# Nanobody mutations against a DUF503 domain-containing protein

Target, a DUF503 domain-containing protein from Bacillota: MIVYAECEYFIPTAHSLKEKRAVLQRMLTRTKQKYNVSIAEIDHQNTWQRVRLGIVTIASSREAADRELTNALHYLASNPQWEELNIWRDYV

Starting nanobody, numbered sequentially along the chain: QLQLVESGGGLVQAGGSMRLSCAASRNFDILWVGWHRQAPGKQRELVAKIFDDIIYYADSVKGRFTISRDNTKNTVYLQMNSLKVEDTAVYYCAAGVSGSSRSYWGQGTQVTVSS

Predicted complex (target, then binder):
Amino acid sequence: MIVYAECEYFIPTAHSLKEKRAVLQRMLTRTKQKYNVSIAEIDHQNTWQRVRLGIVTIASSREAADRELTNALHYLASNPQWEELNIWRDYV
Amino acid sequence: QLQLVESGGGLVQAGGSMRLSCAASRNFDILWVGWHRQAPGKQRELVAKIFDDIIYYADSVKGRFTISRDNTKNTVYLQMNSLKVEDTAVYYCAAGVSGSSRSYWGQGTQVTVSS
Repeated sequence: MIVYAECEYFIPTAHSLKEKRAVLQRMLTRTKQKYNVSIAEIDHQNTWQRVRLGIVTIASSREAADRELTNALHYLASNPQWEELNIWRDYV
Repeated sequence: QLQLVESGGGLVQAGGSMRLSCAASRNFDILWVGWHRQAPGKQRELVAKIFDDIIYYADSVKGRFTISRDNTKNTVYLQMNSLKVEDTAVYYCAAGVSGSSRSYWGQGTQVTVSS
């Protein structure tokens, strides 16, 4: 069973792509280390203060997949270096 | 269940100092811990937060407040120096743990700064 989400963030302190990428890469690496998910930036790659992530997980049941994704989304939302703009979730 | 208990609040004169403590009920794998405050008639605001190895402070308290953590005591502290009347609020400890999407909150401790 596969669960997918997209989320967008705003980084008010990023004044260059280098600063944005430092924040982003840290979060991508940490999220993959803590949760069983695949995650990548899917839009805004060249915008300093915007991030759009796609995140997906697979598990033996929808409930297990949904729980893992929800925990990963909570971790992402807890980062004080960015502000959540939108979350969209879907089931595949 | 993680339980958080704040202590250390009270009355203090402007320019004074105060240290808040937040004791956790057990040794969870903590993703983040922080202090929020809510003044009468205002929205709750984040004051300070430890997220992984990142320490965050709101601009209004930067340089005056220090958040720290003692892992041997499962306790988070907020050292508040150079207190202003505007710092008067109920202060809440909050935390998130690995394996949960829930935020855990203490009941709050009143801090009153008098001129």

All structures and changes in binding described here are predictions, and none has been measured.

## S100R + R102K

The starting nanobody is the first reference, the running best against which each mutant is compared. Its CDR3 residues Ser100 and Arg102 both graze the target's His74, and Ser100 also brushes target Asn71. The mutant is predicted to bind worse and is set aside. The new side chains make the same faint contacts, while binder Ser101 loses its contact with target Thr70 and its backbone hydrogen bond to Asn71, suggesting a shifted loop.

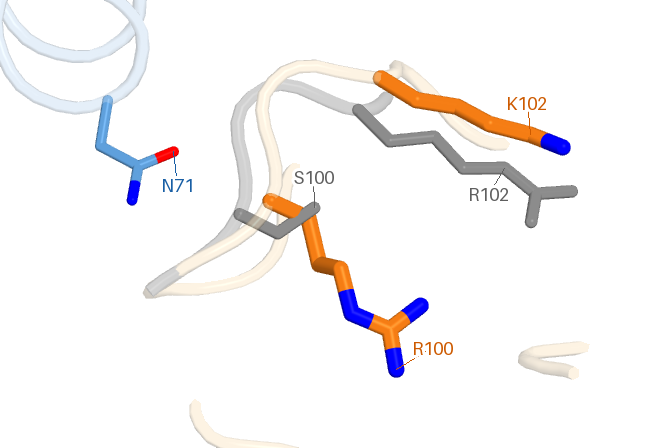
S100R + R102K near target Asn71, with old side chains gray, new ones orange and target residues blue. Throughout, dashed lines are the polar contacts of just the one model drawn; the text goes by what most predictions agree on, which may be fewer bonds.

## L31K + S101M

Leu31 in CDR1 rests against the target's Lys34 and Tyr75. Binder Ser101 contacts target Thr70 and His74, and its backbone hydrogen-bonds to Asn71 and His74. The result is a large predicted loss, so the reference stays. The mutant cannot be placed reliably on the target. Repulsion between the new lysine and Lys34 is plausible, but the methionine could also contribute.

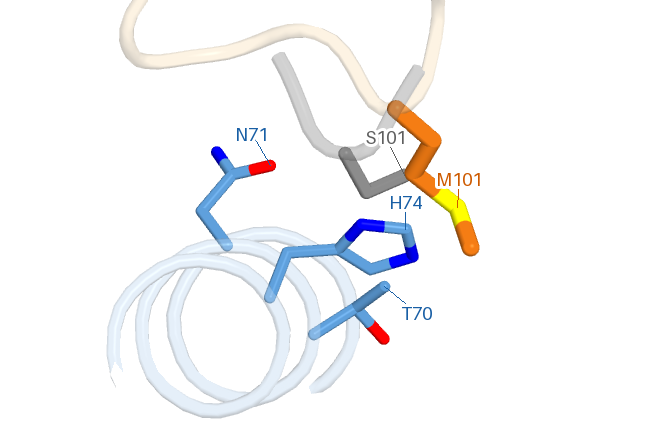
S101M beside target Thr70, Asn71 and His74.

## F51P + I54M + G99R

In CDR2, Phe51 nestles among the target's Met27, Tyr75, Ser78, Asn79 and Pro80, and binder Ile54 meets target Gln81. Gly99 in CDR3 skims target Asn71. The calculation strongly disfavors this mutant, which is dropped. No dependable binding mode emerges. Proline is the leading suspect, since it removes a broadly engaged aromatic ring and constrains the backbone, though its effect is not isolated.

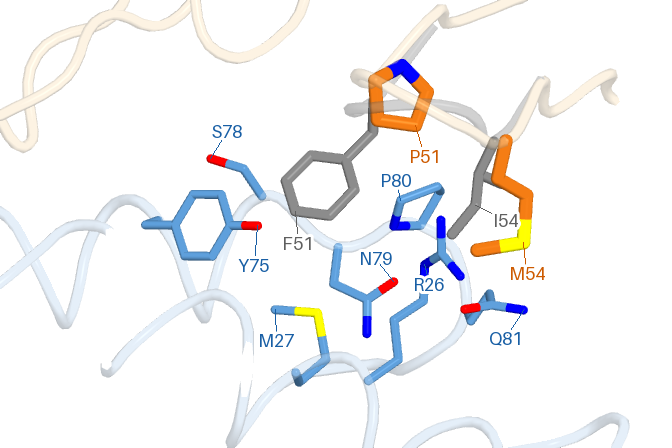
F51P + I54M laid onto the reference pose, near target Met27, Tyr75, Pro80 and Gln81.

## D53Q + R102G

Asp53 in CDR2 forms salt bridges with the target's Arg26 and Arg30, whereas binder Arg102 only brushes target His74. By the model, the mutant is less likely to bind, and the reference is unchanged. Gln53 makes no lasting contact. Binder Asp52 also stops packing against target Tyr75, as does binder Ser101 against target Thr70. Removing a negative charge beside two arginines probably contributes.

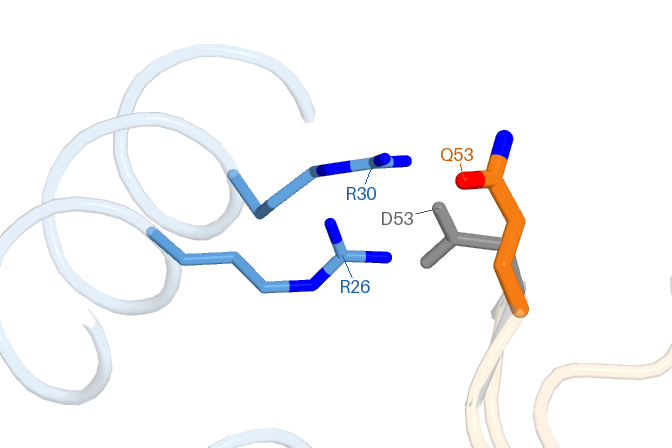
D53Q with target Arg26 and Arg30.

## K49L + D52F + G96T

Lys49 in CDR2 hydrogen-bonds to the backbone of target Ser78. Binder Asp52 lies against target Arg30 and Tyr75, with a salt bridge to the first and a hydrogen bond to the second. Gly96 in CDR3 grazes target His74. Binding is predicted to be far worse, and none of the mutations is kept. The mutant's position on the target is uncertain, perhaps because neither leucine nor phenylalanine can reproduce those polar bonds.

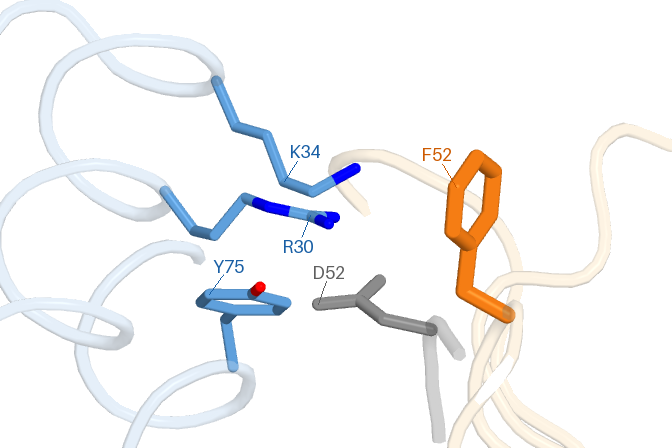
D52F superimposed on the reference pose, with target Arg30, Lys34 and Tyr75.

## K49Y + D52F

This pair again replaces binder Lys49, bonded to target Ser78, and binder Asp52, bonded to target Arg30 and Tyr75. It brings a large predicted loss and is discarded. Again there is no trustworthy complex. Changing these two CDR2 positions is thus enough for a loss without G96T, probably because their charged groups matter.

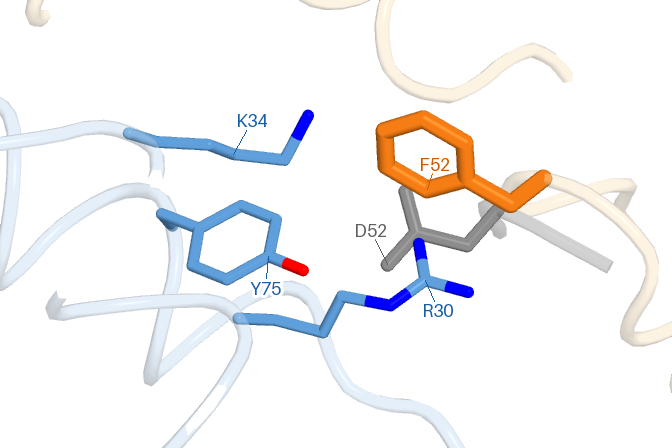
D52F placed in the reference pose beside target Arg30, Lys34 and Tyr75.

## D52E + S100V + S101T

Binder Asp52 engages target Arg30 and Tyr75. In CDR3, Ser100 makes only glancing contacts, while Ser101 meets the target helix at Thr70, Asn71 and His74. The mutant is predicted to bind better and becomes the reference.

Glu52 keeps the salt bridge and hydrogen bond with a longer acidic side chain. Val100 has no persistent partner, and Thr101 leans on target His74. Binder Ile54 gains contact with target Pro80, but binder Leu31 leaves target Lys34, and Trp32 in CDR1 loses its hydrogen bond to target Ser78. These mixed changes do not reveal which mutation helps.

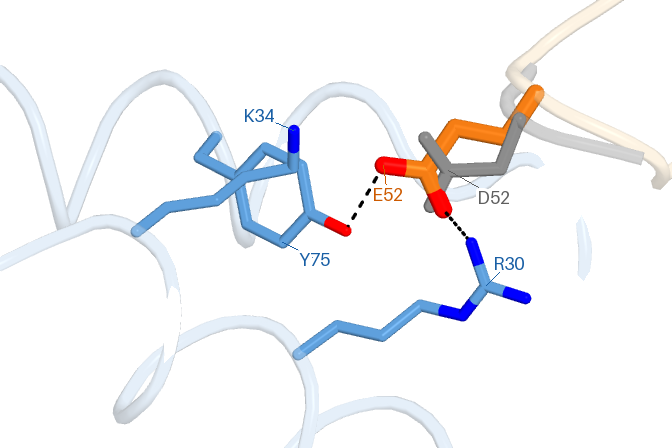
D52E among target Arg30, Lys34 and Tyr75.

## L31I + W32M + D53E

In the new reference, Leu31 contacts target Tyr75, Trp32 grazes target Ser78, and Asp53 pairs with target Arg26. The mutant is much less likely to bind, by the model, and is not kept. Ile31 and Met32 retain similar contacts, Glu53 bridges to both target Arg26 and Arg30, and binder Thr101 reaches target Thr70. The contacts do not explain the loss.

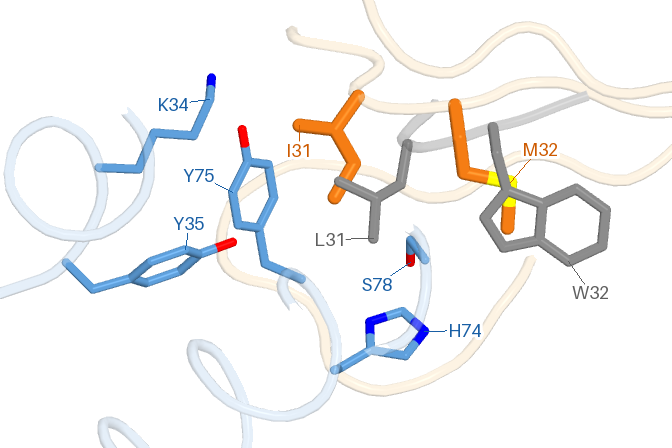
L31I + W32M near target Lys34, His74, Tyr75 and Ser78.

## K49Q + E52W

Binder Lys49 bonds to the backbone of target Ser78, and binder Glu52 holds target Arg30 and Tyr75. A large predicted loss leaves the reference in place. The mutant finds no convincing orientation. Bulky, neutral tryptophan cannot form the salt bridge, a likely cause, although position 49 again changes alongside it.

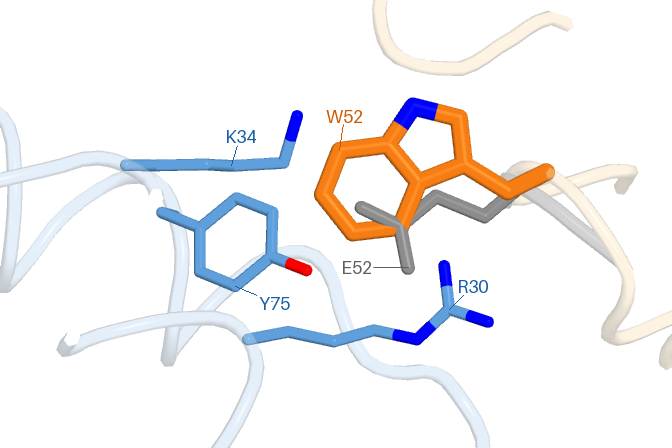
E52W overlaid on the reference pose, with target Arg30, Lys34 and Tyr75.

## E52D + T101V

Binder Glu52, the partner of target Arg30 and Tyr75, reverts to aspartate, while binder Thr101, against target His74, trades its hydroxyl for a methyl. The calculation disfavors the pair, and the reference stands. Asp52 keeps both polar bonds but sits against Arg30 instead of Tyr75. Val101 makes a backbone hydrogen bond to His74 in place of the earlier packing. Either the shorter acid or the missing hydroxyl could be responsible.

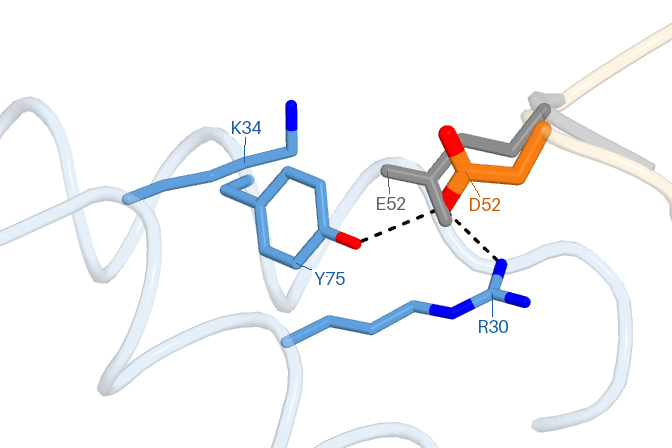
E52D with target Arg30, Lys34 and Tyr75.

## S98P + V100S

Ser98 in CDR3 brushes target Tyr35, and binder Val100 has no regular contact. Predicted binding is about the same, so the reference is retained. Pro98 makes no lasting contact, while Ser100 gains a backbone hydrogen bond to target His74. Binder Leu31 also reaches His74, but binder Asp53 loses its bridge to target Arg26. These changes may cancel.

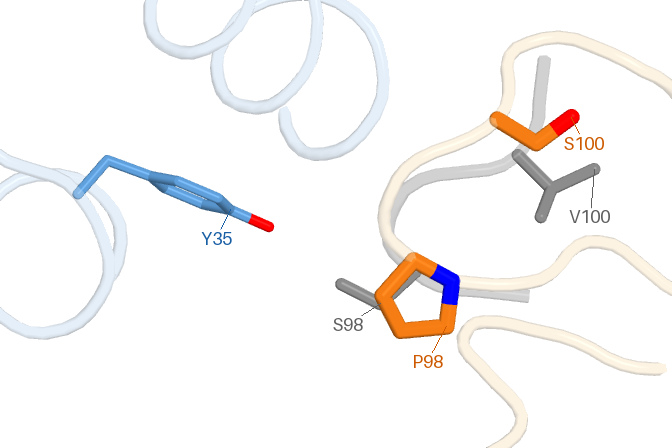
S98P + V100S with target Tyr35.

## D53Q + G99Q + T101Y

Binder Asp53 pairs with target Arg26. In CDR3, Gly99 skims target Asn71 and Thr101 rests on target His74. The outcome is a predicted loss, and nothing is carried forward. Gln53 and Gln99 only graze the same partners. Tyr101 spans target Thr70 and His74, and binder Leu31 also meets His74, but this added packing may not make up for the lost charge.

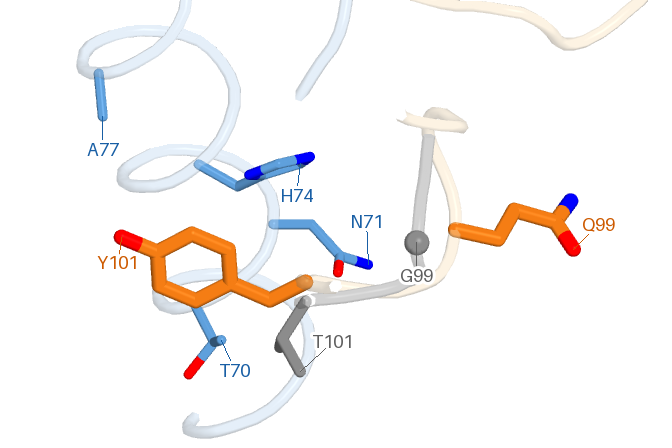
G99Q + T101Y along target Thr70, Asn71, His74 and Ala77.

## F51Q + E52Q

Binder Phe51 covers the target patch around Met27, Tyr75 and Pro80, beside the salt bridge from binder Glu52 to target Arg30. The double mutant is predicted to bind far worse and is dropped. Its placement is unreliable. Glutamine supplies neither an aromatic surface nor a charge, so the loss may reflect the removal of either or both.

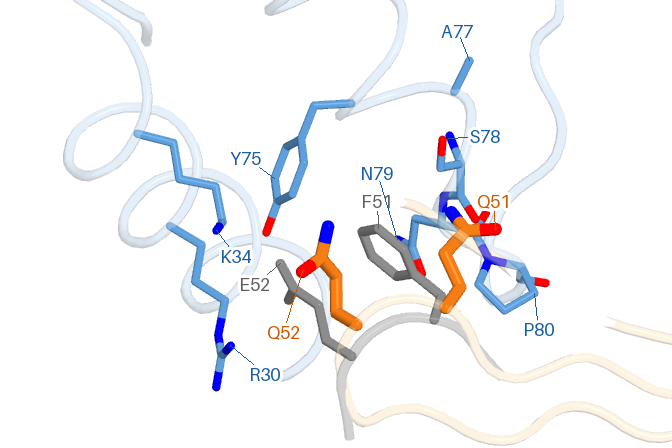
F51Q + E52Q laid onto the reference pose, near target Arg30, Tyr75, Ser78 and Pro80.

## W32Q + I54S

Binder Trp32 lightly touches target Ser78, while binder Ile54 lies against Pro80 and Gln81 in a target loop. This mutant is strongly disfavored by the calculation, so the reference holds. No well-defined complex results. Serine probably covers the loop poorly. Both mutants lacking Trp32 fare badly, so its ring may also support the binder's own loops, though it is never changed alone.

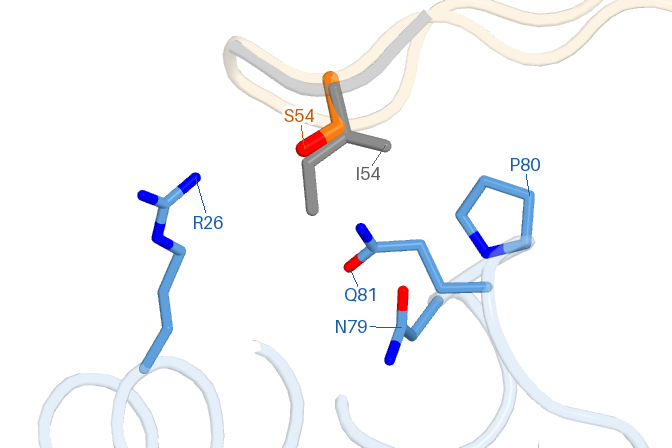
I54S set in the reference pose, with target Arg26, Asn79, Pro80 and Gln81.

## V33M + G99S

Val33 in CDR1 has no consistent target contact, and Gly99 in CDR3 grazes target Asn71. The pair gives a predicted gain and becomes the reference. Met33 still has no partner, and Ser99 only brushes target Asn71 and His74. However, His74 now hydrogen-bonds to the backbone of binder Ser98 and to binder Thr101, which previously just rested on it, and it also meets binder Leu31. Binder Asp53 loses its bridge to target Arg26. The benefit seems indirect, perhaps from loops settling around His74.

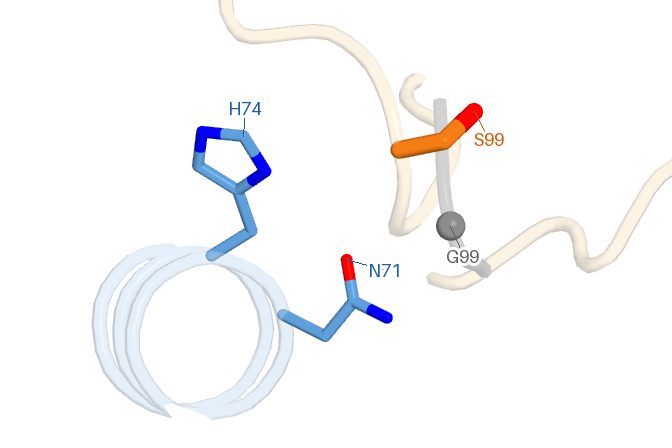
G99S beside target Asn71 and His74.

## S98T + S103A

In CDR3, Ser98 bonds through its backbone to target His74, while Ser103 makes no sustained contact. The calculation favors this mutant, making it the reference. Thr98 keeps the hydrogen bond and adds packing against target Asn71, and Ala103 remains unengaged. Threonine's extra methyl is a plausible source of the gain, though an indirect effect of alanine cannot be excluded.

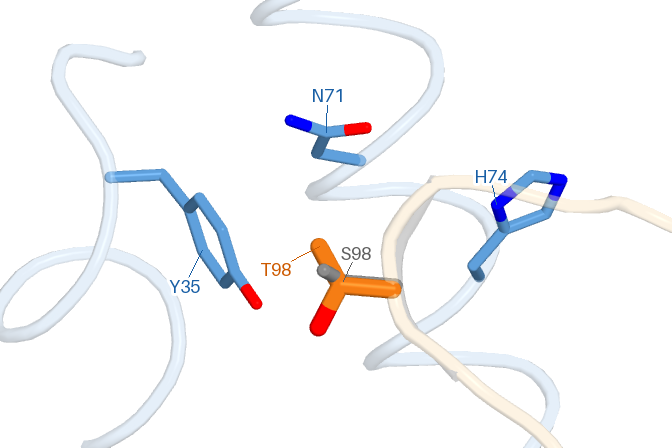
S98T with target Tyr35, Asn71 and His74.

## T98P + S99G

Binder Thr98 engages target Asn71 and His74, both of which binder Ser99 lightly touches. By the model, the mutant is far less likely to bind, and it is not adopted. Pro98 merely grazes His74, Gly99 keeps the faint contacts, and binder Lys49 loses contact with target Pro80. Proline lacks a backbone NH and restricts loop shape. It is tolerated in S98P + V100S, so its cost may arise only once position 98 bonds to His74, or glycine may share the blame.

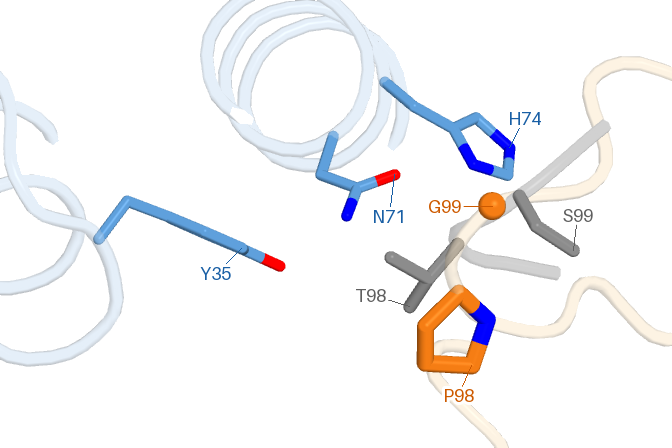
T98P + S99G near target Tyr35, Asn71 and His74.

## V33M + D52E + S98T + G99S + S100V + S101T + S103A

The best design overall carries these mutations. It is predicted to bind far better than the starting nanobody, and its interface is modelled with confidence.

Final sequence: QLQLVESGGGLVQAGGSMRLSCAASRNFDILWMGWHRQAPGKQRELVAKIFEDIIYYADSVKGRFTISRDNTKNTVYLQMNSLKVEDTAVYYCAAGVTSVTRAYWGQGTQVTVSS

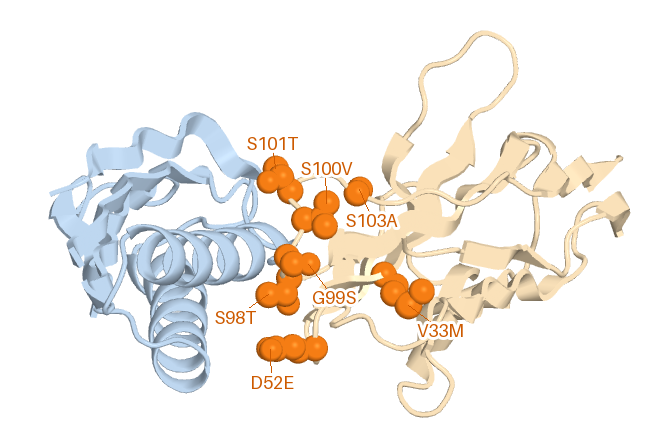
The final complex, with the target pale blue, the binder pale orange and side chains that differ from the start as orange spheres.

## What the target wants from a binder

The predictions favor a CDR2 that combines hydrophobic packing with charge. Aromatic Phe51 covers the target's Met27, Tyr75 and Ser78 to Pro80, while binder Ile54 and Tyr56 flank target Pro80. Acidic binder residues Glu52 and Asp53 pair with target Arg30, and Glu52 also bonds to target Tyr75. Binder Lys49 donates a hydrogen bond to the backbone of target Ser78.

In CDR1, they favor hydrophobic Leu31 against target His74 and Tyr75, and Trp32 against target Ser78. In CDR3, they favor small polar residues, with Thr98 and Thr101 hydrogen-bonding to target His74, the former through its backbone.

Because mutations come in groups, single-position rules remain inferences. The predictions argue against neutralizing binder positions 52 or 53, stripping the rings from 32 or 51, replacing Leu31, Lys49 or Ile54, and disturbing CDR3 once it engages target His74.